User: One phenylalanine stands out on this dynein light chain from Cyclophyllidea, the tapeworm order: it sits in a β-strand that a binder can pair with, and it offers a greasy ring among many charged neighbours. How does a small designed protein deal with it?
Target sequence: MKMASRYNRGRHSGKVYDITISIADMSKKMQDFIIEQVVECLNKGWHPKKMCRFIRERCNEKYGPSWDCFVSREYYGSFAYVPRHLIGFELNGLSFLIFKGT
Starting binder sequence: MQLKAKVVASELKDSKGEKWLEILVEIIGEGIYFSSSFRLSEKEKAKAKARSVIKKVARKLGADSVLVIYEGLFGNEAETLYIN

Here is the predicted structure of the unmutated complex.
């Protein structure tokens, strides 16, 4: 069973972030990479539309195309994805859903 | 109720120099953003994906229709999508 919610903390640039993982079908290494990219975006103070684009591009570069990214405050969606390539989490009042589309 | 959405299609170049068609979808006023990429030859597939995402979100939000505004490589166009 996939975890519906998980509390986690990370460190980036000396800061601690509270992350709630809503769903993950993804290796730990890949989860860590993606969360690091999101934290970097938040530290730069980017608008959600820029974060969405940046995260997708970083995933495409690291793991191959074609990744999709949702950023919202309260939306939870369900999408078809390549097995082992989906993560959904909340951080800093935003919900992120990042997956490799089919 | 009618939502508004904006779909911007852009060309982007990845770190290897390869060119891609990017779409950025915004549900205006709702703070919902979506991005995906396609081969440059796949404009119709990208539009279909944007419509599919917009309809899925609009259905969840209880909208009857969505005014969709296209910009960038799709040209400056608009259409209304009806939600059943």
């Amino acid at each position: 069973m996939k975890m519906a919610s998980r509390y986690n903390r990370g460190r980036h640039s000396g800061k601690v972030y509270d992350i709630t993982i809503s769903i993950a079908d993804m290796s730990k290494k890949m989860q860590d990479f993606i969360i690091e990219q999101v934290v970097e975006c938040l530290n730069k103070g980017w608008h959600p539309k820029k974060m969405c684009r940046f995260i997708r591009e970083r995933c495409n570069e690291k793991y191959g195309p074609s990744w999709d990214c949702f950023v919202s405050r309260e939306y939870y969606g369900s999408f078809a994805y390549v097995p082992r390539h989906l993560i959904g989490f909340e951080l800093n009042g935003l919900s992120f859903l990042i997956f490799k589309g089919t | 109720m009618q939502l508004k959405a904006k779909v911007v299609a852009s060309e982007l170049k990845d770190s290897k120099g390869e060119k891609w068609l990017e779409i950025l979808v915004e549900i205006i006023g709702e703070g919902i953003y979506f991005s995906s990429s396609f081969r440059l030859s796949e404009k119709e597939k990208a539009k279909a994906k944007a419509r599919s995402v917009i309809k899925k979100v609009a259905r969840k939000l209880g909208a009857d229709s969505v005014l969709v505004i296209y910009e960038g490589l799709f040209g400056n166009e608009a259409e209304t999508l009806y939600i059943n």

Advisor: That residue is the target's Phe70. In the starting model, the binder's third strand runs beside it: Tyr33 and Ser35 make backbone hydrogen bonds with the target's Val71 and Cys69, while Ile32 and Phe34 pack on Phe70. From the binder's helix, Val53 and Val57 pack on the same ring. Around this greasy centre the contacts turn polar. Binder Glu22 forms salt bridges with the target's Arg53 and Arg56, binder Lys49 forms one with the target's Asp68, and binder Ser36 hydrogen-bonds to that same aspartate. The structures are models, and every verdict on binding is computed from how well a structure prediction scores the interface; nothing here is measured.

User: Start away from that centre. Ile69 lies in the binder's fourth strand and has no steady contact with the target. What does Ile69 to Thr do?

Advisor: This mutant is predicted to be harmless, binding about as well as the start, so the starting design remains the current lead. Thr69 has no steady target contact either. Swapping a greasy side chain for a more polar one probably matters little to the interface at a position that doesn't touch it.

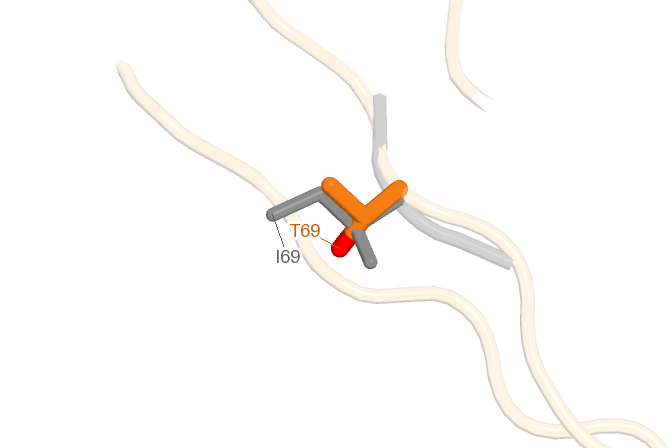
Ile69 to Thr, with the old side chain in gray and the new one in orange; target residues would be blue, but none is close enough to be drawn. Throughout, dashed lines are the polar contacts of just the one model drawn; a bond that most other predictions lack is treated as absent in the text.

User: Now the helix. Val53 and Val57 both pack on the target's Phe70. What if the mutant carries Val53 to Leu and Val57 to Ile together?

Advisor: It is expected to be a weaker binder, and the lead is unchanged. Ile57 still packs on Phe70, but Leu53 packs on the target's Phe79 instead, and Ser37 elsewhere loses its hydrogen bond to the target's Asn60. All four side chains are nonpolar, so the likely problem is size: slightly larger groups may disturb a close fit. The pair doesn't show which one is responsible.

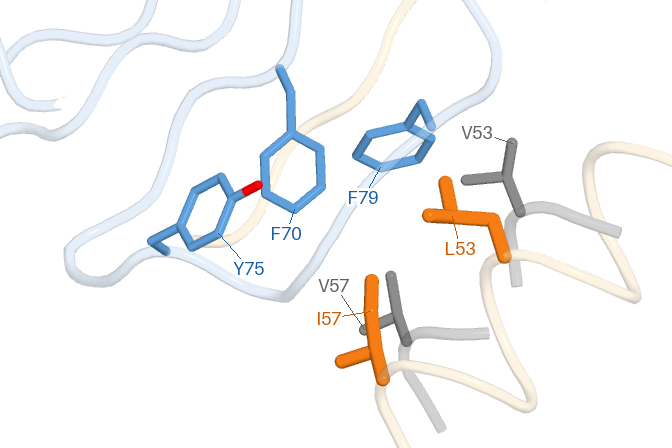
Val53 to Leu and Val57 to Ile, with the target's Phe70, Tyr75 and Phe79.

User: Next, Glu22 to Asn with Ser35 to Tyr. Glu22, on strand 2, packs on and forms salt bridges with the target's Arg53 and Arg56, though the target's Glu57 is also near. Ser35, on strand 3, packs on Cys52, hydrogen-bonds to Arg56 and pairs through its backbone with Cys69.

Advisor: The double mutant is predicted to be very harmful, so neither substitution is kept. The model no longer places the binder with confidence, which leaves no new contacts to interpret. Asn22 has no charge to offer the two arginines, and that loss may contribute, but Tyr35 is also far bulkier than serine. The two effects can't be separated.

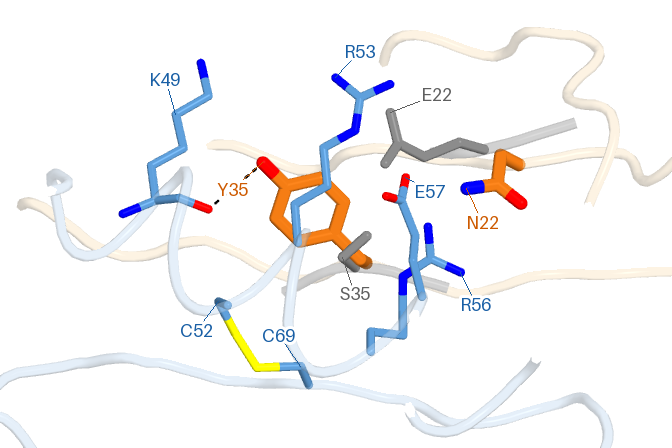
Glu22 to Asn and Ser35 to Tyr, with the target's Lys49, Cys52, Arg53, Arg56, Glu57 and Cys69.

User: Ser37, at the end of that run of serines, hydrogen-bonds to the target's Arg56 and Asn60. Lys56, on the helix, hydrogen-bonds to the backbone of the target's Ser78 and packs on Phe79. Suppose they become Ser37 to Phe and Lys56 to Arg.

Advisor: A much weaker binder is expected, and the lead stays put. With no reliable placement of this mutant, its contacts can't be read. One plausible reason is that Phe37 is large and nonpolar, so its side chain can't replace the serine's hydrogen bonds. Arg56 changes at the same time, however, so this remains a suspicion.

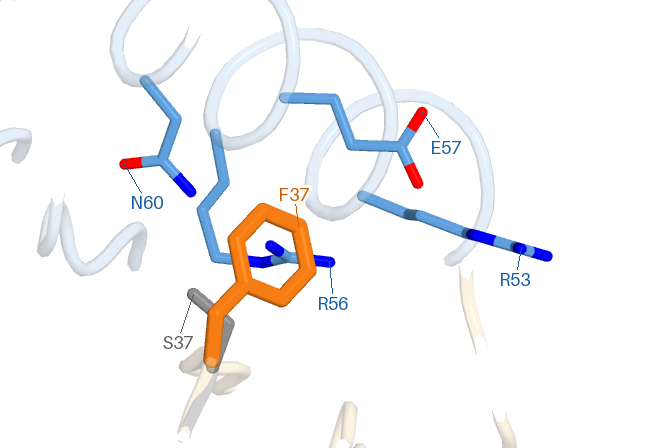
Ser37 to Phe, laid onto the earlier design's pose, with the target's Arg53, Arg56, Glu57 and Asn60.

User: Then Tyr33 to Lys with Lys60 to Met. Tyr33 packs on the target's His47, Pro48 and Lys49 and pairs through its backbone with Val71. Lys60, on the helix, makes only light contact with Tyr75 and Tyr76.

Advisor: This one is also predicted to be severely harmful, and it is dropped. The predicted complex is too uncertain to show what Lys33 or Met60 would touch. Lys33 would give up an aromatic ring and bring a positive charge towards the target's own Lys49, which likely counts against it. Met60 can't be cleared, since the two were changed together.

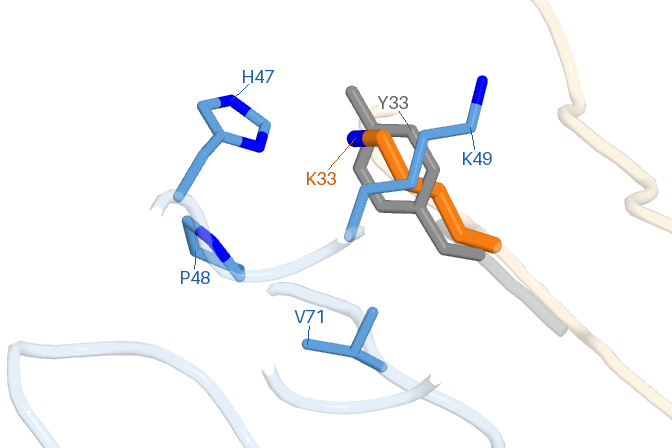
Tyr33 to Lys, with the target's His47, Pro48, Lys49 and Val71.

User: Lys56 to Arg comes up again, this time with Val57 to Phe. The lysine still holds the backbone of Ser78 and packs on Phe79, and Val57 still packs on Phe70.

Advisor: The mutant is expected to be a weaker binder, though its placement survives, and the lead doesn't change. Arg56 keeps both of the lysine's contacts, and Phe57 still packs on Phe70. What disappears is the packing of the binder's Ile32 on that ring. The bulkier Phe57 may be crowding its neighbours, but this is an inference from a paired change.

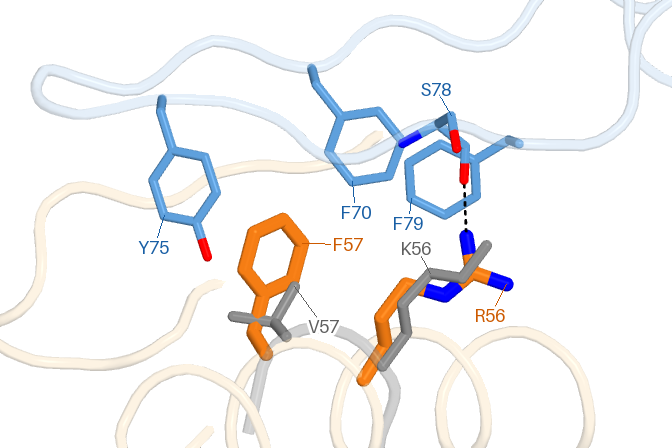
Lys56 to Arg and Val57 to Phe, with the target's Phe70, Tyr75, Ser78 and Phe79.

User: What about keeping an aromatic at position 33? Take Tyr33 to Trp along with Leu12 to Met. Tyr33 covers the target's His47, Pro48 and Lys49, and Leu12, on strand 1, packs on Glu57.

Advisor: Together they are predicted to be harmless: binding comes out about level, and the current lead is retained. Trp33 reproduces all the tyrosine's contacts, including the backbone pairing with Val71. Met12 touches Arg53 and Glu57 only lightly, and Val57 loses its packing on Phe70. A broad aromatic ring seems to be enough at position 33, although a small gain and a small loss could be cancelling out.

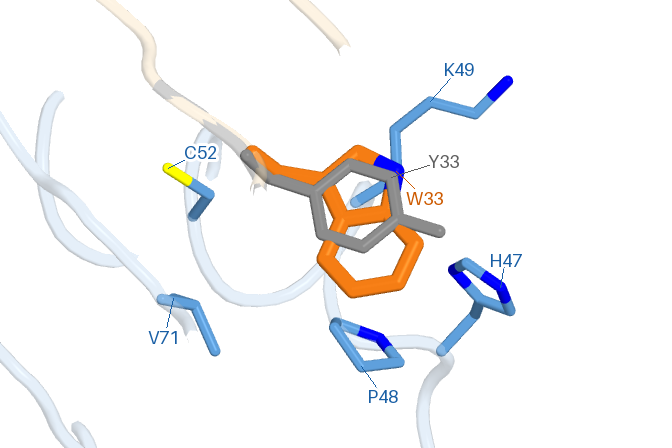
Tyr33 to Trp, with the target's His47, Pro48, Lys49, Cys52 and Val71.

User: Back to the charges, with Glu22 to Asp and Lys49 to Glu. Glu22 bridges the target's Arg53 and Arg56, and the binder's Lys49 bridges the target's Asp68.

Advisor: Predicted binding falls sharply, and the lead is untouched. The model finds no trustworthy arrangement for the mutant. Glu49 would set a negative charge against the negative Asp68, a likely source of repulsion. Asp22 keeps its charge but is shorter than glutamate, so it may contribute too; the pair leaves the blame unassigned.

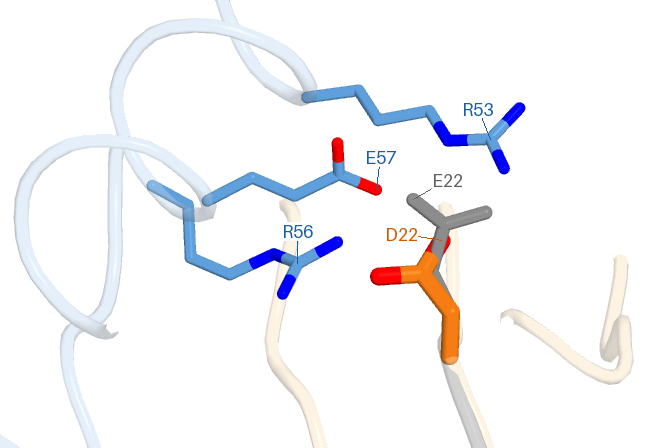
Glu22 to Asp, laid onto the earlier design's pose, with the target's Arg53, Arg56 and Glu57.

User: Consider two valines, Glu26 to Val and Ser37 to Val. Glu26, on strand 2, only grazes the target's Lys49, while Ser37 hydrogen-bonds to Arg56 and Asn60.

Advisor: That mutant is predicted to be very harmful, and the lead remains as it was. Its position on the target is too doubtful for any contact to be named. Like phenylalanine before it, Val37 has a nonpolar side chain that can't hydrogen-bond to Arg56 or Asn60. That fits the result, but the lost charge at position 26 could matter as well.

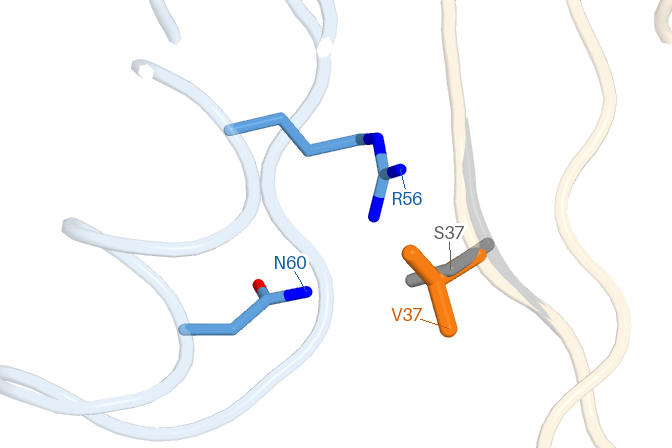
Ser37 to Val, laid onto the earlier design's pose, with the target's Arg56 and Asn60.

User: A single substitution next: Ser15 to Lys. Ser15 is in a loop, where it hydrogen-bonds to the target's Glu61.

Advisor: This mutant is expected to be a stronger binder, and it becomes the current lead. Lys15 packs on Glu61 and forms a salt bridge with it, despite lying near the like-charged Arg58 of the target. The likely gain is in charge: a positive side chain suits a glutamate better than a neutral serine does. Since nothing else was changed, the improvement belongs to this substitution.

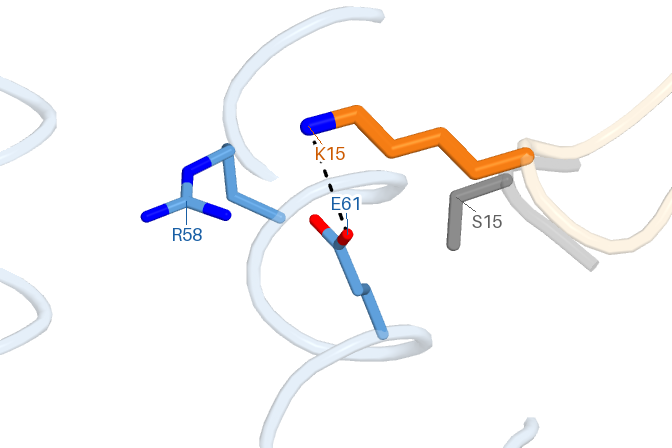
Ser15 to Lys, with the target's Arg58 and Glu61.

User: With Lys15 in place, the binder's Lys60 now packs on the target's Tyr76. Does Lys60 to Arg change anything?

Advisor: Hardly at all. The substitution is predicted to be harmless, and the lead keeps its lysine. Arg60 packs on Tyr76 just as Lys60 does. Both side chains are long and positively charged, which probably explains why they are interchangeable here.

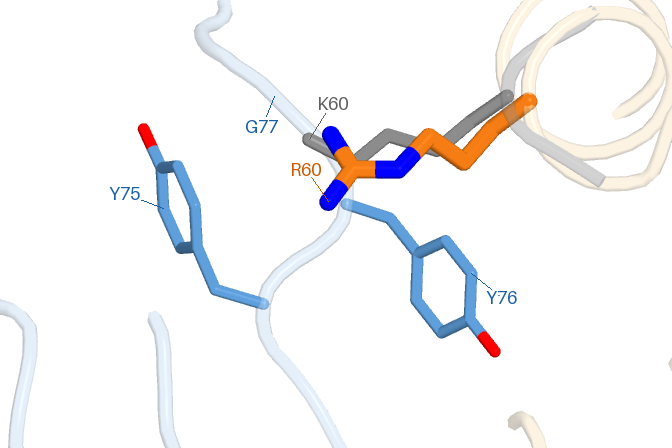
Lys60 to Arg, with the target's Tyr75, Tyr76 and Gly77.

User: And a nonpolar residue there? Lys60 to Ile is paired with Val53 to Phe, where Val53 packs on Phe70 and Lys60 on Tyr76.

Advisor: A far weaker binder is expected, so the lead holds. No dependable placement comes out of the prediction. Phe53 is much larger than valine and could be too big for the space beside Phe70, but Ile60 also removes a positive charge. Either change, or both, could be at fault.

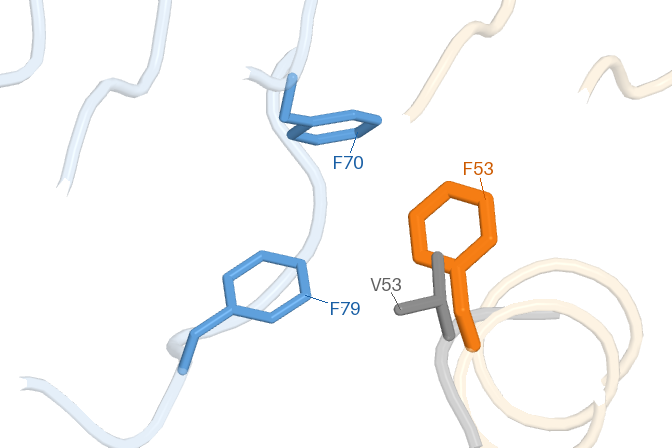
Val53 to Phe, with the target's Phe70 and Phe79.

User: Try Lys56 on its own, then, as Lys56 to Gln. The lysine hydrogen-bonds to the backbone of Ser78 and packs on Phe79.

Advisor: Predicted binding is about the same, so the substitution counts as harmless and isn't carried forward. Gln56 keeps the hydrogen bond to the Ser78 backbone and adds one to the target's Tyr75, but no longer packs on Phe79. Farther off, Leu12 stops packing on Glu57, and the binder's Lys6 comes near the target's Lys49. Glutamine is polar enough to keep the key hydrogen bond, so a positive charge doesn't appear essential at this position.

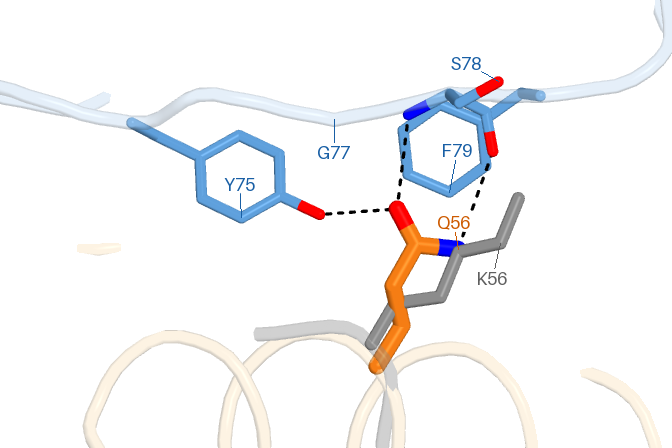
Lys56 to Gln, with the target's Tyr75, Gly77, Ser78 and Phe79.

User: Now trim two nonpolar side chains, with Leu24 to Ala and Phe34 to Val. In the current lead Leu24, on strand 2, packs on the target's Lys49 and Arg53, and Phe34, on strand 3, packs on Asp68 and Phe70.

Advisor: The trimmed mutant is predicted to be very harmful and is set aside. The complex can't be modelled with any confidence. Both new side chains are smaller, so the binder probably loses nonpolar surface that covered the target. How much each position contributes isn't known.

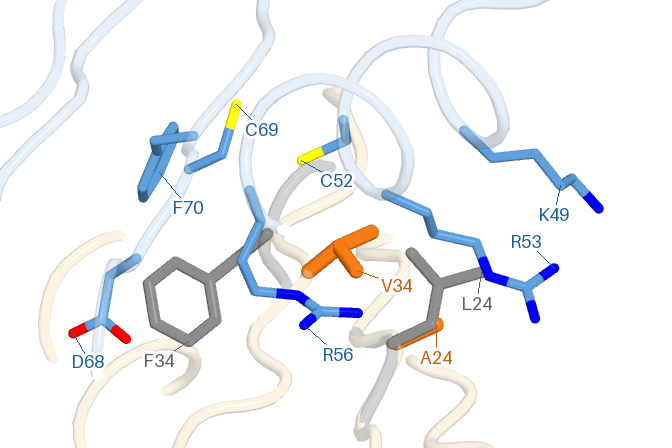
Leu24 to Ala and Phe34 to Val, laid onto the earlier design's pose, with the target's Lys49, Cys52, Arg53, Arg56, Asp68, Cys69 and Phe70.

User: Glutamine was tolerated at position 56. How does Glu22 to Gln fare, combined with Lys60 to Val? Glu22 still bridges Arg53 and Arg56, and Lys60 packs on Tyr76.

Advisor: Much weaker binding is expected, and the lead is kept. Again the pose is too uncertain to supply contacts. Gln22 is close to glutamate in size but neutral, so it can't form salt bridges with the two arginines. That is a reasonable suspect, though Val60 hasn't been tested apart from it.

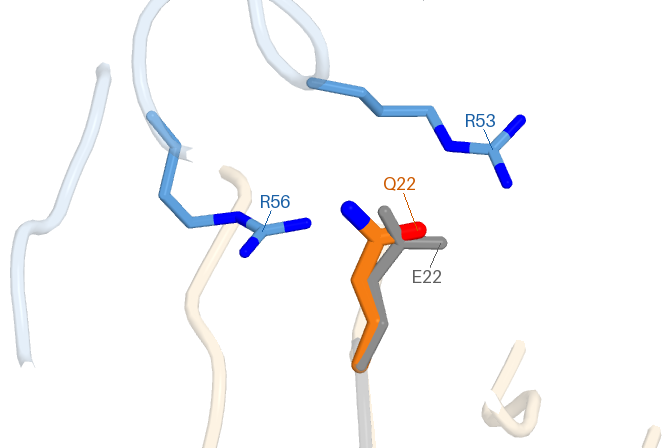
Glu22 to Gln, laid onto the earlier design's pose, with the target's Arg53 and Arg56.

User: Return to position 24 with a longer side chain: Leu24 to Met, plus Leu61 to Asn. Leu24 packs on Lys49 and Arg53, and Leu61, on the helix, packs on Tyr76.

Advisor: The pair is expected to be a stronger binder and becomes the current lead, on top of Lys15. Met24 still packs on Lys49 and Arg53, while Asn61 exchanges packing for a hydrogen bond to Tyr76. Phe34 also gains packing on the target's Phe99, although Leu12 loses Glu57 and Ser35 no longer packs on Arg53. Polar Asn61 may suit the tyrosine's hydroxyl, but the credit belongs to the pair.

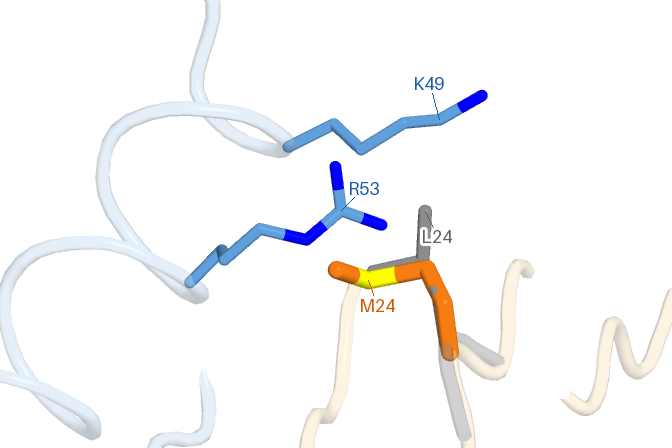
Leu24 to Met, with the target's Lys49 and Arg53.

User: Trp20, on strand 2, packs on the target's Pro65, and Arg59, on the helix, has no steady contact. What follows from Trp20 to Tyr with Arg59 to Lys?

Advisor: A weaker binder is expected, and the lead stands. Tyr20 forms hydrogen bonds to the target's Arg56 and Glu57 but gives up Pro65, and Lys59 still has no steady contact. Elsewhere, Met24 loses Arg53 and Val53 loses Phe70. The smaller ring probably covers less nonpolar surface, and the new hydrogen bonds don't make up for it in the prediction.

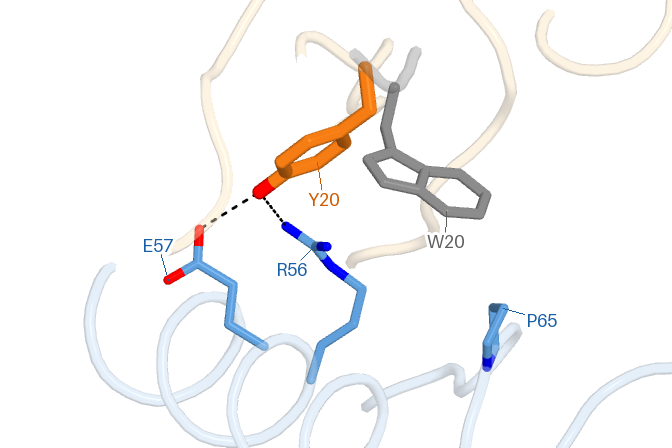
Trp20 to Tyr, with the target's Arg56, Glu57 and Pro65.

User: Next, Lys15 to His with Ser37 to Ile. Lys15 packs on and forms a salt bridge with Glu61, and Ser37 hydrogen-bonds to Asn60.

Advisor: This is predicted to be another severely harmful mutant, and both original residues stay. The model can't settle where the binder sits. Ile37 has no polar side-chain group with which to hold Asn60, a likely handicap, while His15 may be a poorer partner for Glu61 than lysine. The result doesn't divide the blame.

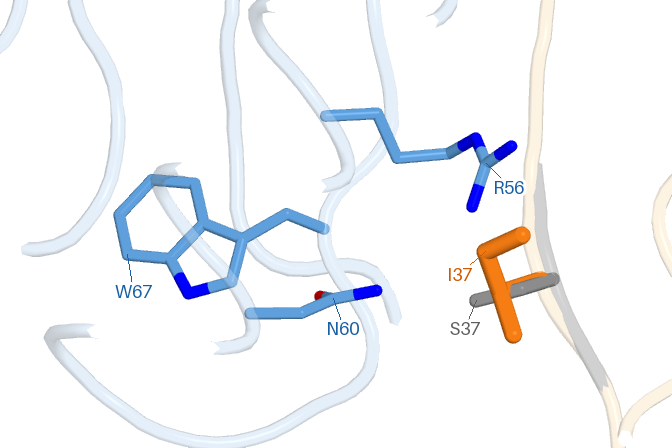
Ser37 to Ile, laid onto the earlier design's pose, with the target's Arg56, Asn60 and Trp67.

User: Two residues without steady target contacts: Arg51 to Lys on the helix and Leu67 to Lys on strand 4. Can they matter?

Advisor: Together they are predicted to be helpful, and the mutant becomes the current lead. Neither Lys51 nor Lys67 gains a steady contact, so the interface doesn't explain the improvement. It can't be assigned to one substitution or the other.

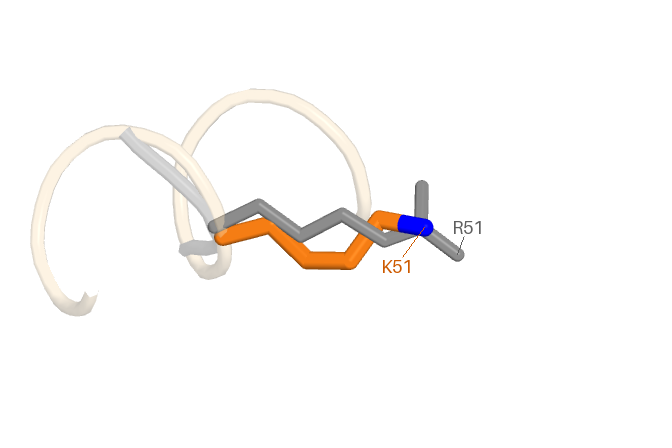
Arg51 to Lys, with no target residue close enough to be drawn.

User: No further substitutions follow. Which design is best overall, and how far has it come?

Advisor: It is this current lead, which carries Ser15 to Lys, Leu24 to Met, Leu61 to Asn, Arg51 to Lys and Leu67 to Lys. It is expected to be a far stronger binder than the start, and its interface is modelled with confidence.
Final binder sequence: MQLKAKVVASELKDKKGEKWLEIMVEIIGEGIYFSSSFRLSEKEKAKAKAKSVIKKVARKNGADSVKVIYEGLFGNEAETLYIN

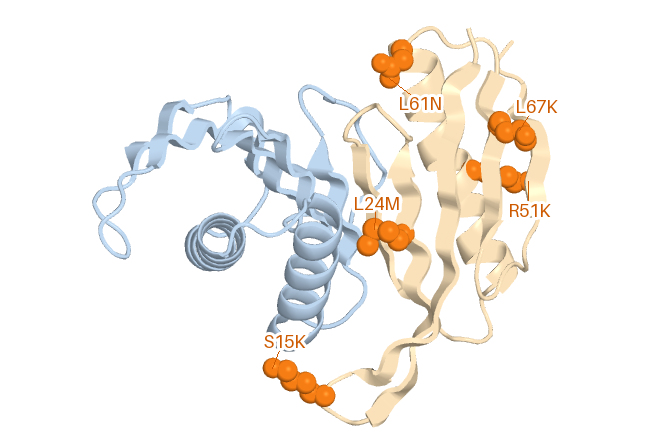
The whole final complex, with the target in pale blue, the binder in pale orange and the side chains that differ from the start as orange spheres.

User: So what does this target want from a binder?

Advisor: The predictions favor a strand laid beside the target's Cys69 to Val71, with nonpolar side chains gathered around Phe70. Ile32 and Phe34 serve that purpose from the strand, and Val53 and Val57 from the helix. Every larger residue tried at the two valines came with a loss, though always in a pair, so keeping them compact is the cautious choice. Shrinking Phe34 together with residue 24 also went badly.

At position 33, the predictions favor a broad aromatic over His47, Pro48 and Lys49: tryptophan was tolerated, while lysine appeared in a failed pair. Trp20 looks worth keeping against Pro65. Position 24 suits a fairly long nonpolar side chain, such as leucine or methionine, over Lys49 and Arg53.

The polar rim needs matching. Glu22 faces Arg53 and Arg56, and asparagine, aspartate and glutamine there all belonged to mutants that failed badly. The binder's Lys49 answers Asp68, so a negative charge there is a poor bet. Lys15 opposite Glu61 has the clearest support, because it was tested alone. Ser37 is best left small and polar near Asn60, since phenylalanine, valine and isoleucine each featured in a large predicted loss. Ser35 also looks best left small, on the evidence of one failed pair.

The helix has some freedom. Position 56 needs a side chain that can hydrogen-bond to the backbone of Ser78, and glutamine did this about as well as lysine. Position 60 accepts lysine or arginine beside Tyr76, while its nonpolar replacements appeared only in failed pairs. Finally, residues away from the interface shouldn't be ignored: the lysines at 51 and 67 came with a predicted gain that the contacts don't explain.